A tyrosine, its broad ring presented on a loop beside a serine and a leucine, is the landmark of this binding site. It belongs to a dinitrogenase iron-molybdenum cofactor biosynthesis domain-containing protein from the TACK group of archaea, of which our target may be a single domain. We start from a 63-residue minibinder. All structures and binding effects here, however believable, are computed and have not been measured.

Target sequence: MQNSILGVSVLKKPCRVLIPSYEPGTLDSKIYPHWKDAEVFVQVEFDDNRIYEVKKHKLSSDDLIINIVKRENIAYVITYSLSIRALELLQKAGVKVLSPLEAVSTVGEAIDKFRKCDLAVVKLNKTPMSTIEELCSP

Starting binder: NIEDLSEEEIKEIVEYLRKNRELILEIIEAAGGDDPYIVLPVKTKKGIYVLPFNIDFLIKLLQ

Here is the predicted structure of the unmutated complex.
Amino acid sequence: MQNSILGVSVLKKPCRVLIPSYEPGTLDSKIYPHWKDAEVFVQVEFDDNRIYEVKKHKLSSDDLIINIVKRENIAYVITYSLSIRALELLQKAGVKVLSPLEAVSTVGEAIDKFRKCDLAVVKLNKTPMSTIEELCSP
Amino acid sequence: NIEDLSEEEIKEIVEYLRKNRELILEIIEAAGGDDPYIVLPVKTKKGIYVLPFNIDFLIKLLQ
Repeated sequence: MQNSILGVSVLKKPCRVLIPSYEPGTLDSKIYPHWKDAEVFVQVEFDDNRIYEVKKHKLSSDDLIINIVKRENIAYVITYSLSIRALELLQKAGVKVLSPLEAVSTVGEAIDKFRKCDLAVVKLNKTPMSTIEELCSP
Repeated sequence: NIEDLSEEEIKEIVEYLRKNRELILEIIEAAGGDDPYIVLPVKTKKGIYVLPFNIDFLIKLLQ
């Protein structure tokens, strides 16, 4: 199995991840199911061993989340789902999108799945259909 | 494109969607209908496919 780049890259330096969530916007917060209109977006900076920072972003109606993604140098987004347009915008910004294949309760659990390379890489298949190996590779 | 999938793969995708009905219905509610499609990973015996799904189709399938 070609393993996810996620497990190897985290060992070398901290990375920043953005996760749509419910209030209060901590590691214990429930993940919001879709990349749109979340109550907050939780930013986590971490490596394999520790979490260095947990920061929330609460957007007003005029704010664009893509501007935060770019400003904060977000490397990955973890979300259950997103629109085709949102995926295109994130990919153009150089951000990799990851999704749990099953229900995950909290932000912290999503980070644990990231560390274990247990998230699917969201990259649209055209033809032929991808394998799990392709979905786990950046 | 659903037409590029074998009949067996389509059945497996439908089975996966139905097994995860509660999660997918939560996703649909959160999406709010502004976009007609959502992108989801789905698990089959052959692997994981990442596909766009029409929301109205998902609602009909999971009712």

The landmark is target Tyr80. The binder's first helix runs past it and the loop holding target Pro33 and His34, while two binder strands lie against target Ile84, Leu101 and Leu124. Each variant is built on, and compared with, the best design so far, which we call the working design.

## Variant 1: Ala31

Ala31→Tyr comes out behind in the prediction. This alanine, in the binder's first helix, rests against target His34. With tyrosine there is no reliable pose to inspect, but a large ring plausibly cannot fit where a methyl group sits.

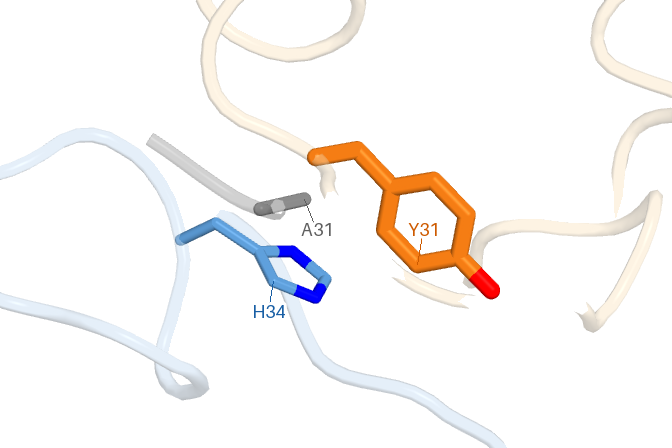
Ala31→Tyr near target His34, with the old side chain in gray, the new one in orange and target residues in blue. Here and below, any dashes link polar atoms that lie close in one sampled model; the text follows the consensus of the predictions, so the two can differ.

## Variant 2: Glu12

Glu12→Asp leaves the prediction essentially level. Neither acid makes a lasting contact with the target from this spot on the first helix, so shortening the side chain while keeping its charge seems to matter little. Glutamate stays.

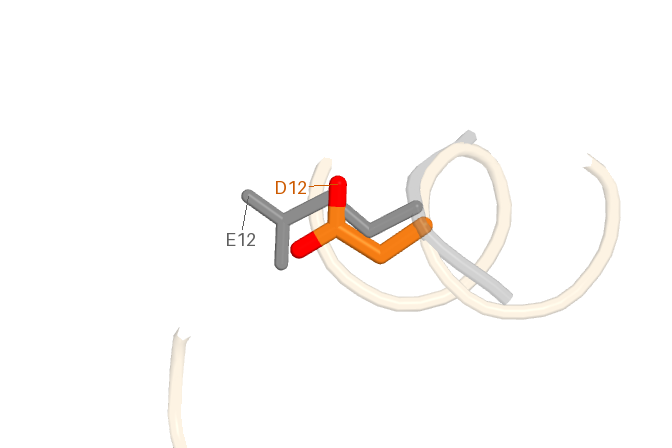
Glu12→Asp, with no target residue near enough to draw.

## Variant 3: Ile27

With Ile27→Met, the binder is expected to be much stronger. Both side chains reach from the first helix to target Pro33, Tyr80 and Ser81, so the list of partners does not explain the gain. Methionine is longer, unbranched and more flexible, and may settle more closely against the tyrosine ring. Met27 enters the working design.

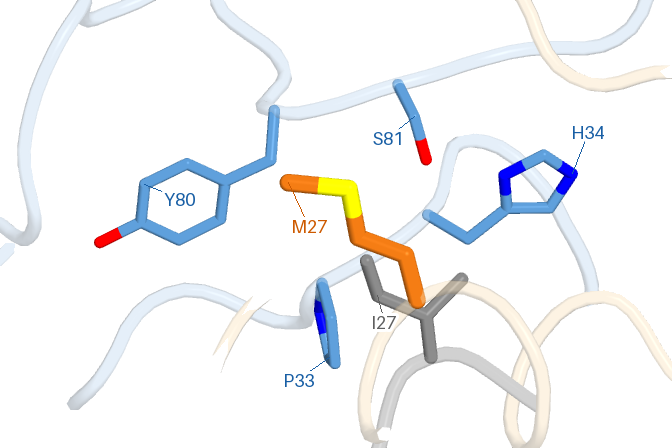
Ile27→Met among target Pro33, His34, Tyr80 and Ser81.

## Variant 4: Leu40 and Pro52

Together, Leu40→Val and Pro52→Lys underperform badly in silico. Leu40, on the binder's first strand, only grazes target Tyr80 and Ser81, while Pro52, on the second, lies against target Ile84 and Leu124. The variant has no dependable pose. A charge beside those hydrophobic residues is a reasonable suspect, but this pair cannot separate the two changes.

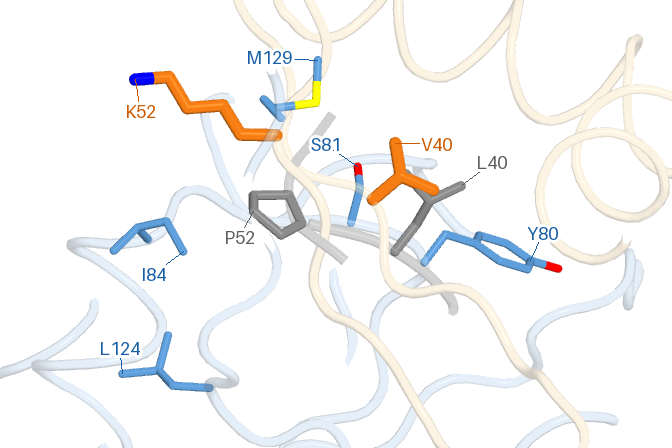
Leu40→Val and Pro52→Lys, with target Tyr80, Ser81, Ile84, Leu124 and Met129.

## Variant 5: Tyr16

Tyr16→Leu is far less likely to bind, by the model. From the first helix, the tyrosine forms a hydrogen bond to the backbone of target Leu101. Leucine has no hydroxyl to offer and holds no steady contact, and binder Ile38 also loses target His34. That distant loss suggests the hydrogen bond helps to position the whole binder.

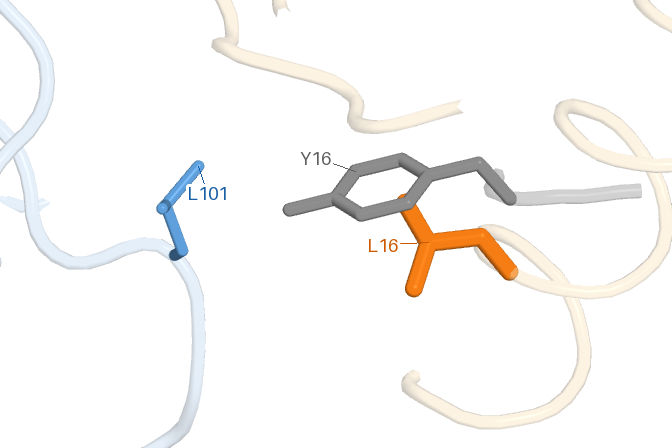
Tyr16→Leu beside target Leu101.

## Variant 6: Asn20 and Asp35

The pair Asn20→Ile and Asp35→His comes out far behind in the prediction. Asn20, in the first helix, just brushes target Leu101, and Asp35, in the following loop, sits against target Ser83. The changes remove a polar amide and a negative charge. With no trustworthy pose, we cannot say which does the damage.

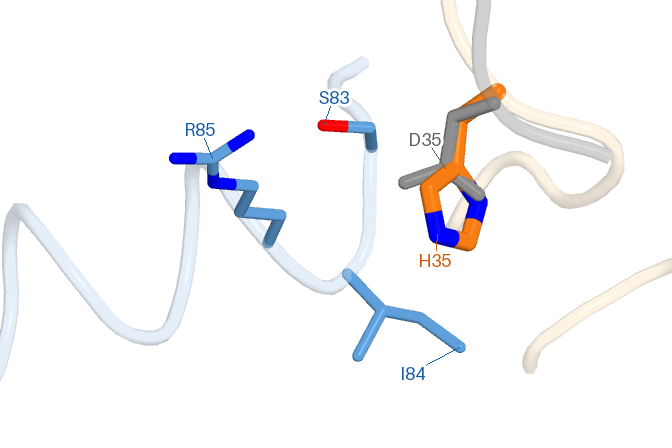
Asp35→His near target Ser83, Ile84 and Arg85.

## Variant 7: Lys43 and Tyr49

Combining Lys43→Arg with Tyr49→Arg gives an expected binding strength about equal to the working design's. On the first strand, Arg43 forms a salt bridge with target Glu102, where lysine had no stable partner. On the second, Arg49 gives up the tyrosine's faint touch on target Asn125. Binder Ile48 also gains target Ala120.

New contacts need not pay: a salt bridge exposed to water often barely repays the cost of desolvating its charges. Neither change is kept.

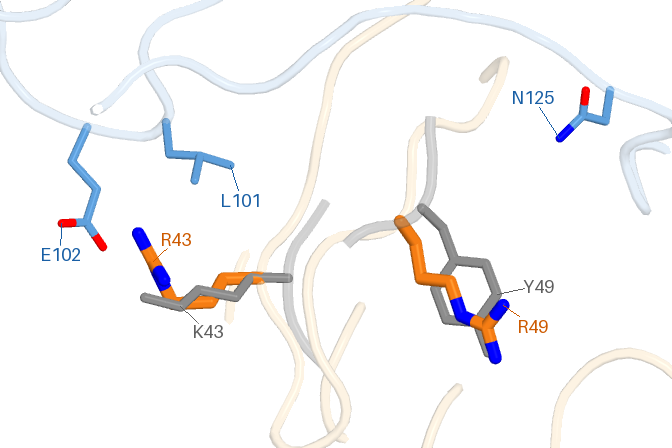
Lys43→Arg and Tyr49→Arg, with target Leu101, Glu102 and Asn125.

## Variant 8: Leu23

Leu23→Trp is expected to make a much weaker binder. The leucine, one helical turn from Met27, fits against target Tyr80 and Ala103. Tryptophan keeps Tyr80 but exchanges Ala103 for target Leu101 and Glu102. Meanwhile binder Met27 loses target Pro33, and binder Ile38 loses target His34. The bulky ring may be levering the binder out of position.

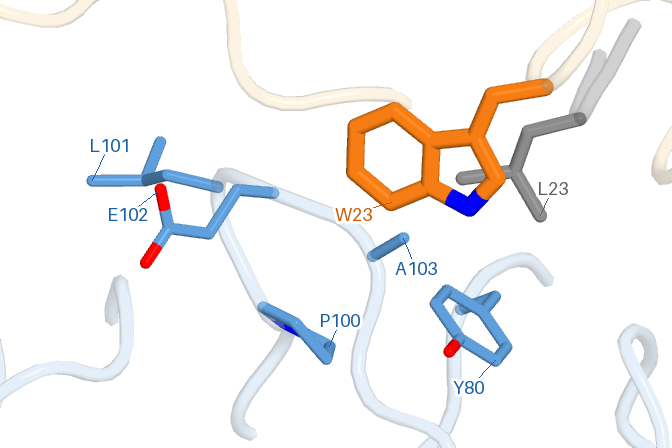
Leu23→Trp beside target Tyr80 and the stretch from Pro100 to Ala103.

## Variant 9: Pro52

On its own, Pro52→Lys underperforms by a wide margin in silico. Lysine still meets target Ile84, but trades target Leu124 for Met129, and binder Ile48 picks up target Ala120. A long, charged side chain probably suits this hydrophobic patch poorly. This change could alone account for variant 4, which leaves the effect of Leu40→Val unknown.

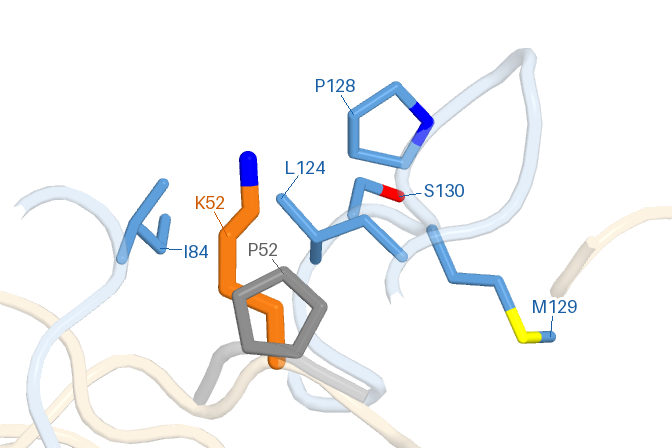
Pro52→Lys with target Ile84, Leu124, Pro128, Met129 and Ser130.

## Variant 10: Leu5

Leu5→Phe makes binding less likely, by the model. In the loop at the start of the binder, leucine lightly touches target Thr127 and Ile132, whereas phenylalanine finds no consistent partner. So small a loss hardly explains the result.

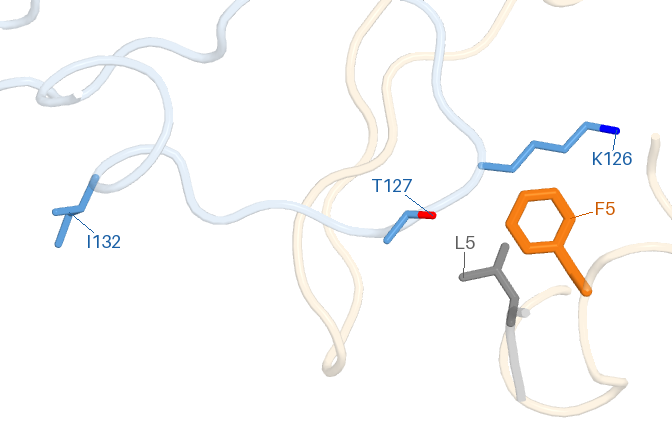
Leu5→Phe near target Lys126, Thr127 and Ile132.

## Variant 11: Lys43 and Pro52

Lys43→Arg with Pro52→Ala roughly ties the working design in the prediction. This time Arg43 merely skims target Leu101, without the salt bridge. Ala52 keeps target Ile84 and lets go of Leu124, while binder Ala30 loses target Pro33.

Lysine and alanine both lose Leu124, so that loss alone is unlikely to explain the lysine result. A small nonpolar side chain appears tolerable, at least alongside Arg43. Neither change is adopted.

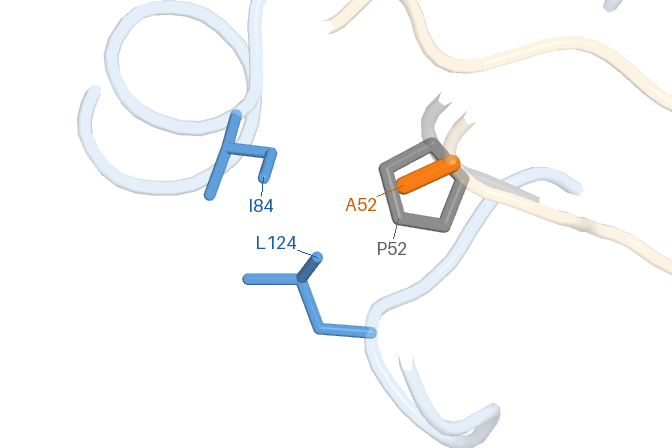
Pro52→Ala next to target Ile84 and Leu124.

## Variant 12: Ile48

A weaker binder is expected from Ile48→Thr. On the second strand, isoleucine presses against target Leu101. Threonine is also branched near the backbone, but it is smaller and polar, and makes only glancing contact with target Asn3, Leu101 and Ala120. The likely cost is lost hydrophobic cover over Leu101.

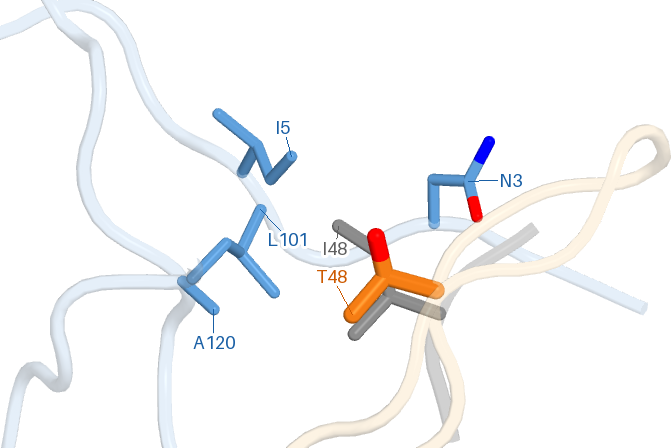
Ile48→Thr among target Asn3, Ile5, Leu101 and Ala120.

## Variant 13: Asp34 and Ile38

In silico, Asp34→Glu plus Ile38→Met performs much like the working design. In the binder's loop, the longer acid preserves the salt bridge to target Lys36 and also lies against that side chain. On the first strand, methionine swaps isoleucine's firm contact with target His34 for light touches on His34, Ser81 and Leu82. The changes may each be neutral or may cancel, and both are set aside.

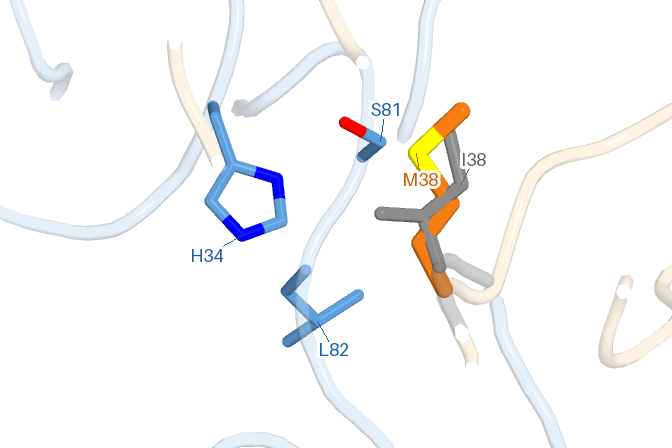
Ile38→Met near target His34, Ser81 and Leu82.

## Variant 14: Leu23

Leu23→Met falls far behind in the prediction. Methionine retains target Tyr80 but loses Ala103, as tryptophan did. Since it is close to leucine in size, excess bulk cannot be the whole story here. Leucine's forked tip may be what spans both target residues. Note that methionine, favored at position 27, is disfavored just one turn away.

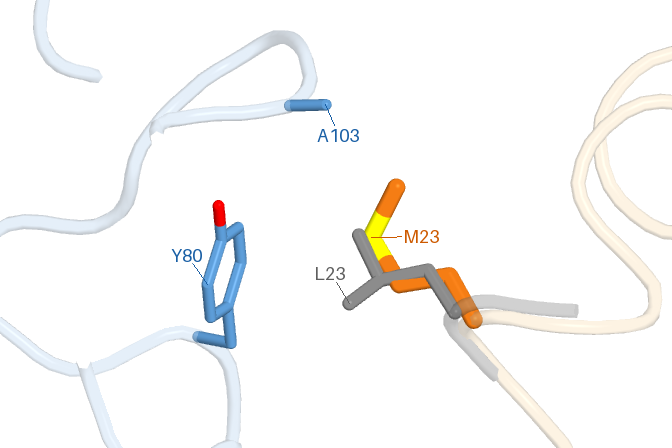
Leu23→Met with target Tyr80 and Ala103.

## Variant 15: Pro52

By the model, Pro52→Ser is less likely to bind. Proline's close fit with target Ile84 and Leu124 gives way to marginal contact with Ile84, Pro128 and Met129. Serine is nearly the size of alanine, so its polarity is the probable drawback. Taken together, the substitutions suggest that this position should be compact and nonpolar.

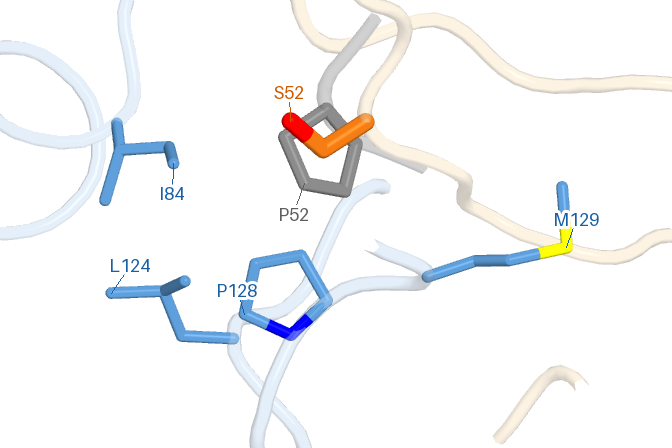
Pro52→Ser with target Ile84, Leu124, Pro128 and Met129.

## Variant 16: Leu23 and Val50

Leu23→Ile combined with Val50→Trp is expected to bind far more weakly. Ile23 holds neither target Tyr80 nor Ala103. On the second strand, Val50 lies against target Val122 and Lys123 and hydrogen-bonds through its backbone to Asn125. Tryptophan keeps Val122 and Asn125, drops Lys123, reaches target Ser99 and Leu101, and adds a hydrogen bond to the backbone of Val121.

Elsewhere, binder Ile38 gains target Ser81, but the Tyr16 hydrogen bond disappears, Glu26 leaves target Pro33, and Pro41 leaves target Ser99. Either change could be responsible, and a well-connected tryptophan evidently does not ensure a better interface.

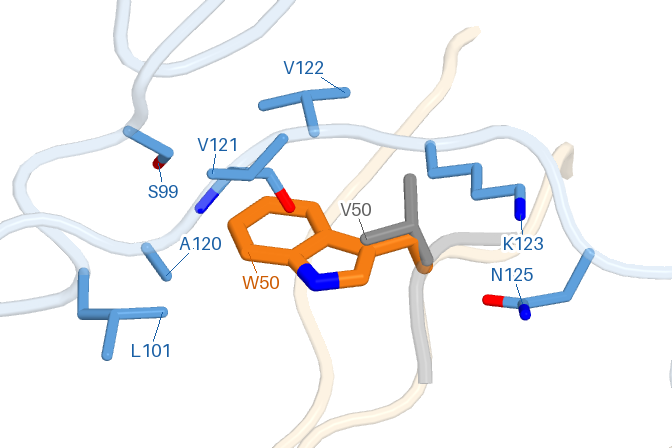
Val50→Trp among target Ser99, Leu101, Ala120 to Lys123, and Asn125.

## Variant 17: Leu40 and Tyr49

Leu40→Phe with Tyr49→Arg outperforms the working design in silico. Where leucine only grazed target Tyr80 and Ser81, phenylalanine lies firmly against Ser81. Arg49 again loses the light contact with target Asn125. Binder Ile48 gains target Ala120, while Met27 loses target Pro33 and Phe57 loses target Glu133.

The ring may fill space that leucine left empty, and Arg49 brought no net gain in variant 7. That points toward Phe40, but neither change is tested alone. Both join the working design.

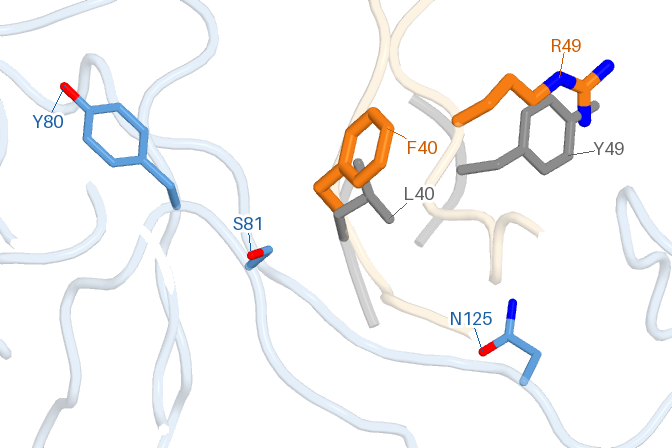
Leu40→Phe and Tyr49→Arg, with target Tyr80, Ser81 and Asn125.

## Variant 18: Ile2 and Pro41

Ile2→Leu and Pro41→Leu together come out behind in the prediction. Near the start of the binder, Leu2 reaches target Met129 and Thr131, where isoleucine had no regular partner. On the first strand, Pro41 nestles against target Ser99, Leu101 and Ala120, but leucine keeps only Ser99. Binder Val39 gains side-chain contact with target Leu82, and Tyr16 loses its hydrogen bond. Disruption around Leu101 plausibly outweighs the gains, though the two changes are not separated.

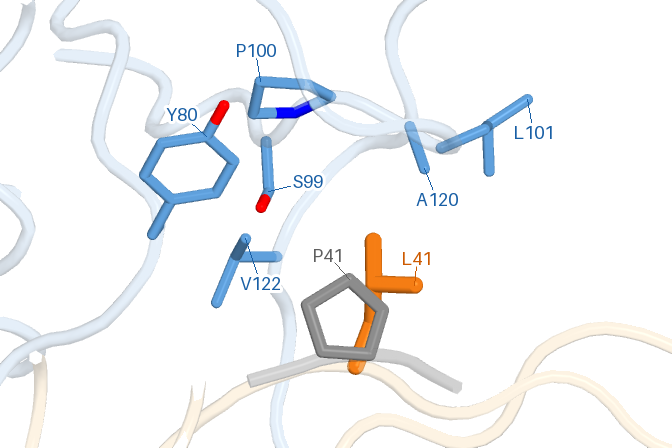
Pro41→Leu with target Tyr80, Ser99 to Leu101, Ala120 and Val122.

## What this target wants

The best design overall is variant 17, which carries Ile27→Met, Leu40→Phe and Tyr49→Arg. It comes out far ahead of the starting binder in the prediction, and its interface is modelled with confidence.

Final binder: NIEDLSEEEIKEIVEYLRKNRELILEMIEAAGGDDPYIVFPVKTKKGIRVLPFNIDFLIKLLQ

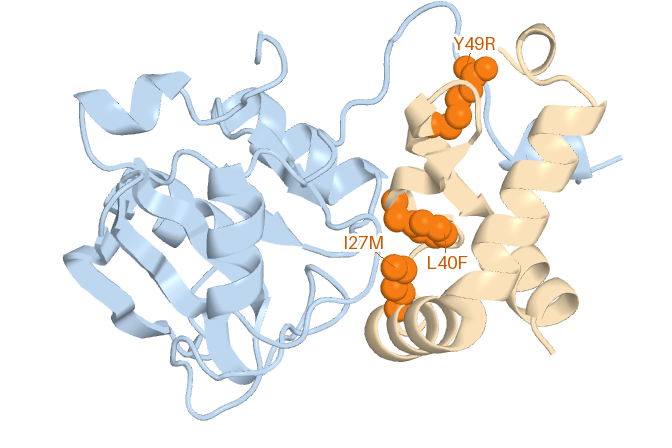
The final complex, with the target in pale blue, the binder in pale orange and the side chains that differ from the start as orange spheres.

Around target Tyr80 and Ser81, the predictions favor hydrophobic side chains of particular shapes: leucine at binder position 23, methionine at 27 and probably phenylalanine at 40. Against target His34, they prefer a small alanine at 31 to a tyrosine.

At target Leu101, they favor Tyr16 for its hydrogen bond to the backbone, with hydrophobic cover from Ile48 and, less certainly, Pro41. Beside target Ile84, binder position 52 does best compact and nonpolar, as proline or perhaps alanine. The final model also retains the backbone hydrogen bond from binder Val39 to target Leu82 and the salt bridge from binder Asp34 to target Lys36, though neither is tested by removal.

The predictions argue against polar or charged side chains at 48 and 52, against replacing Leu23 even with a similar residue, and against giving up the Tyr16 hydrogen bond. Extra bulk and added contacts at the rim earn little when the fit around target Tyr80 and Leu101 is disturbed.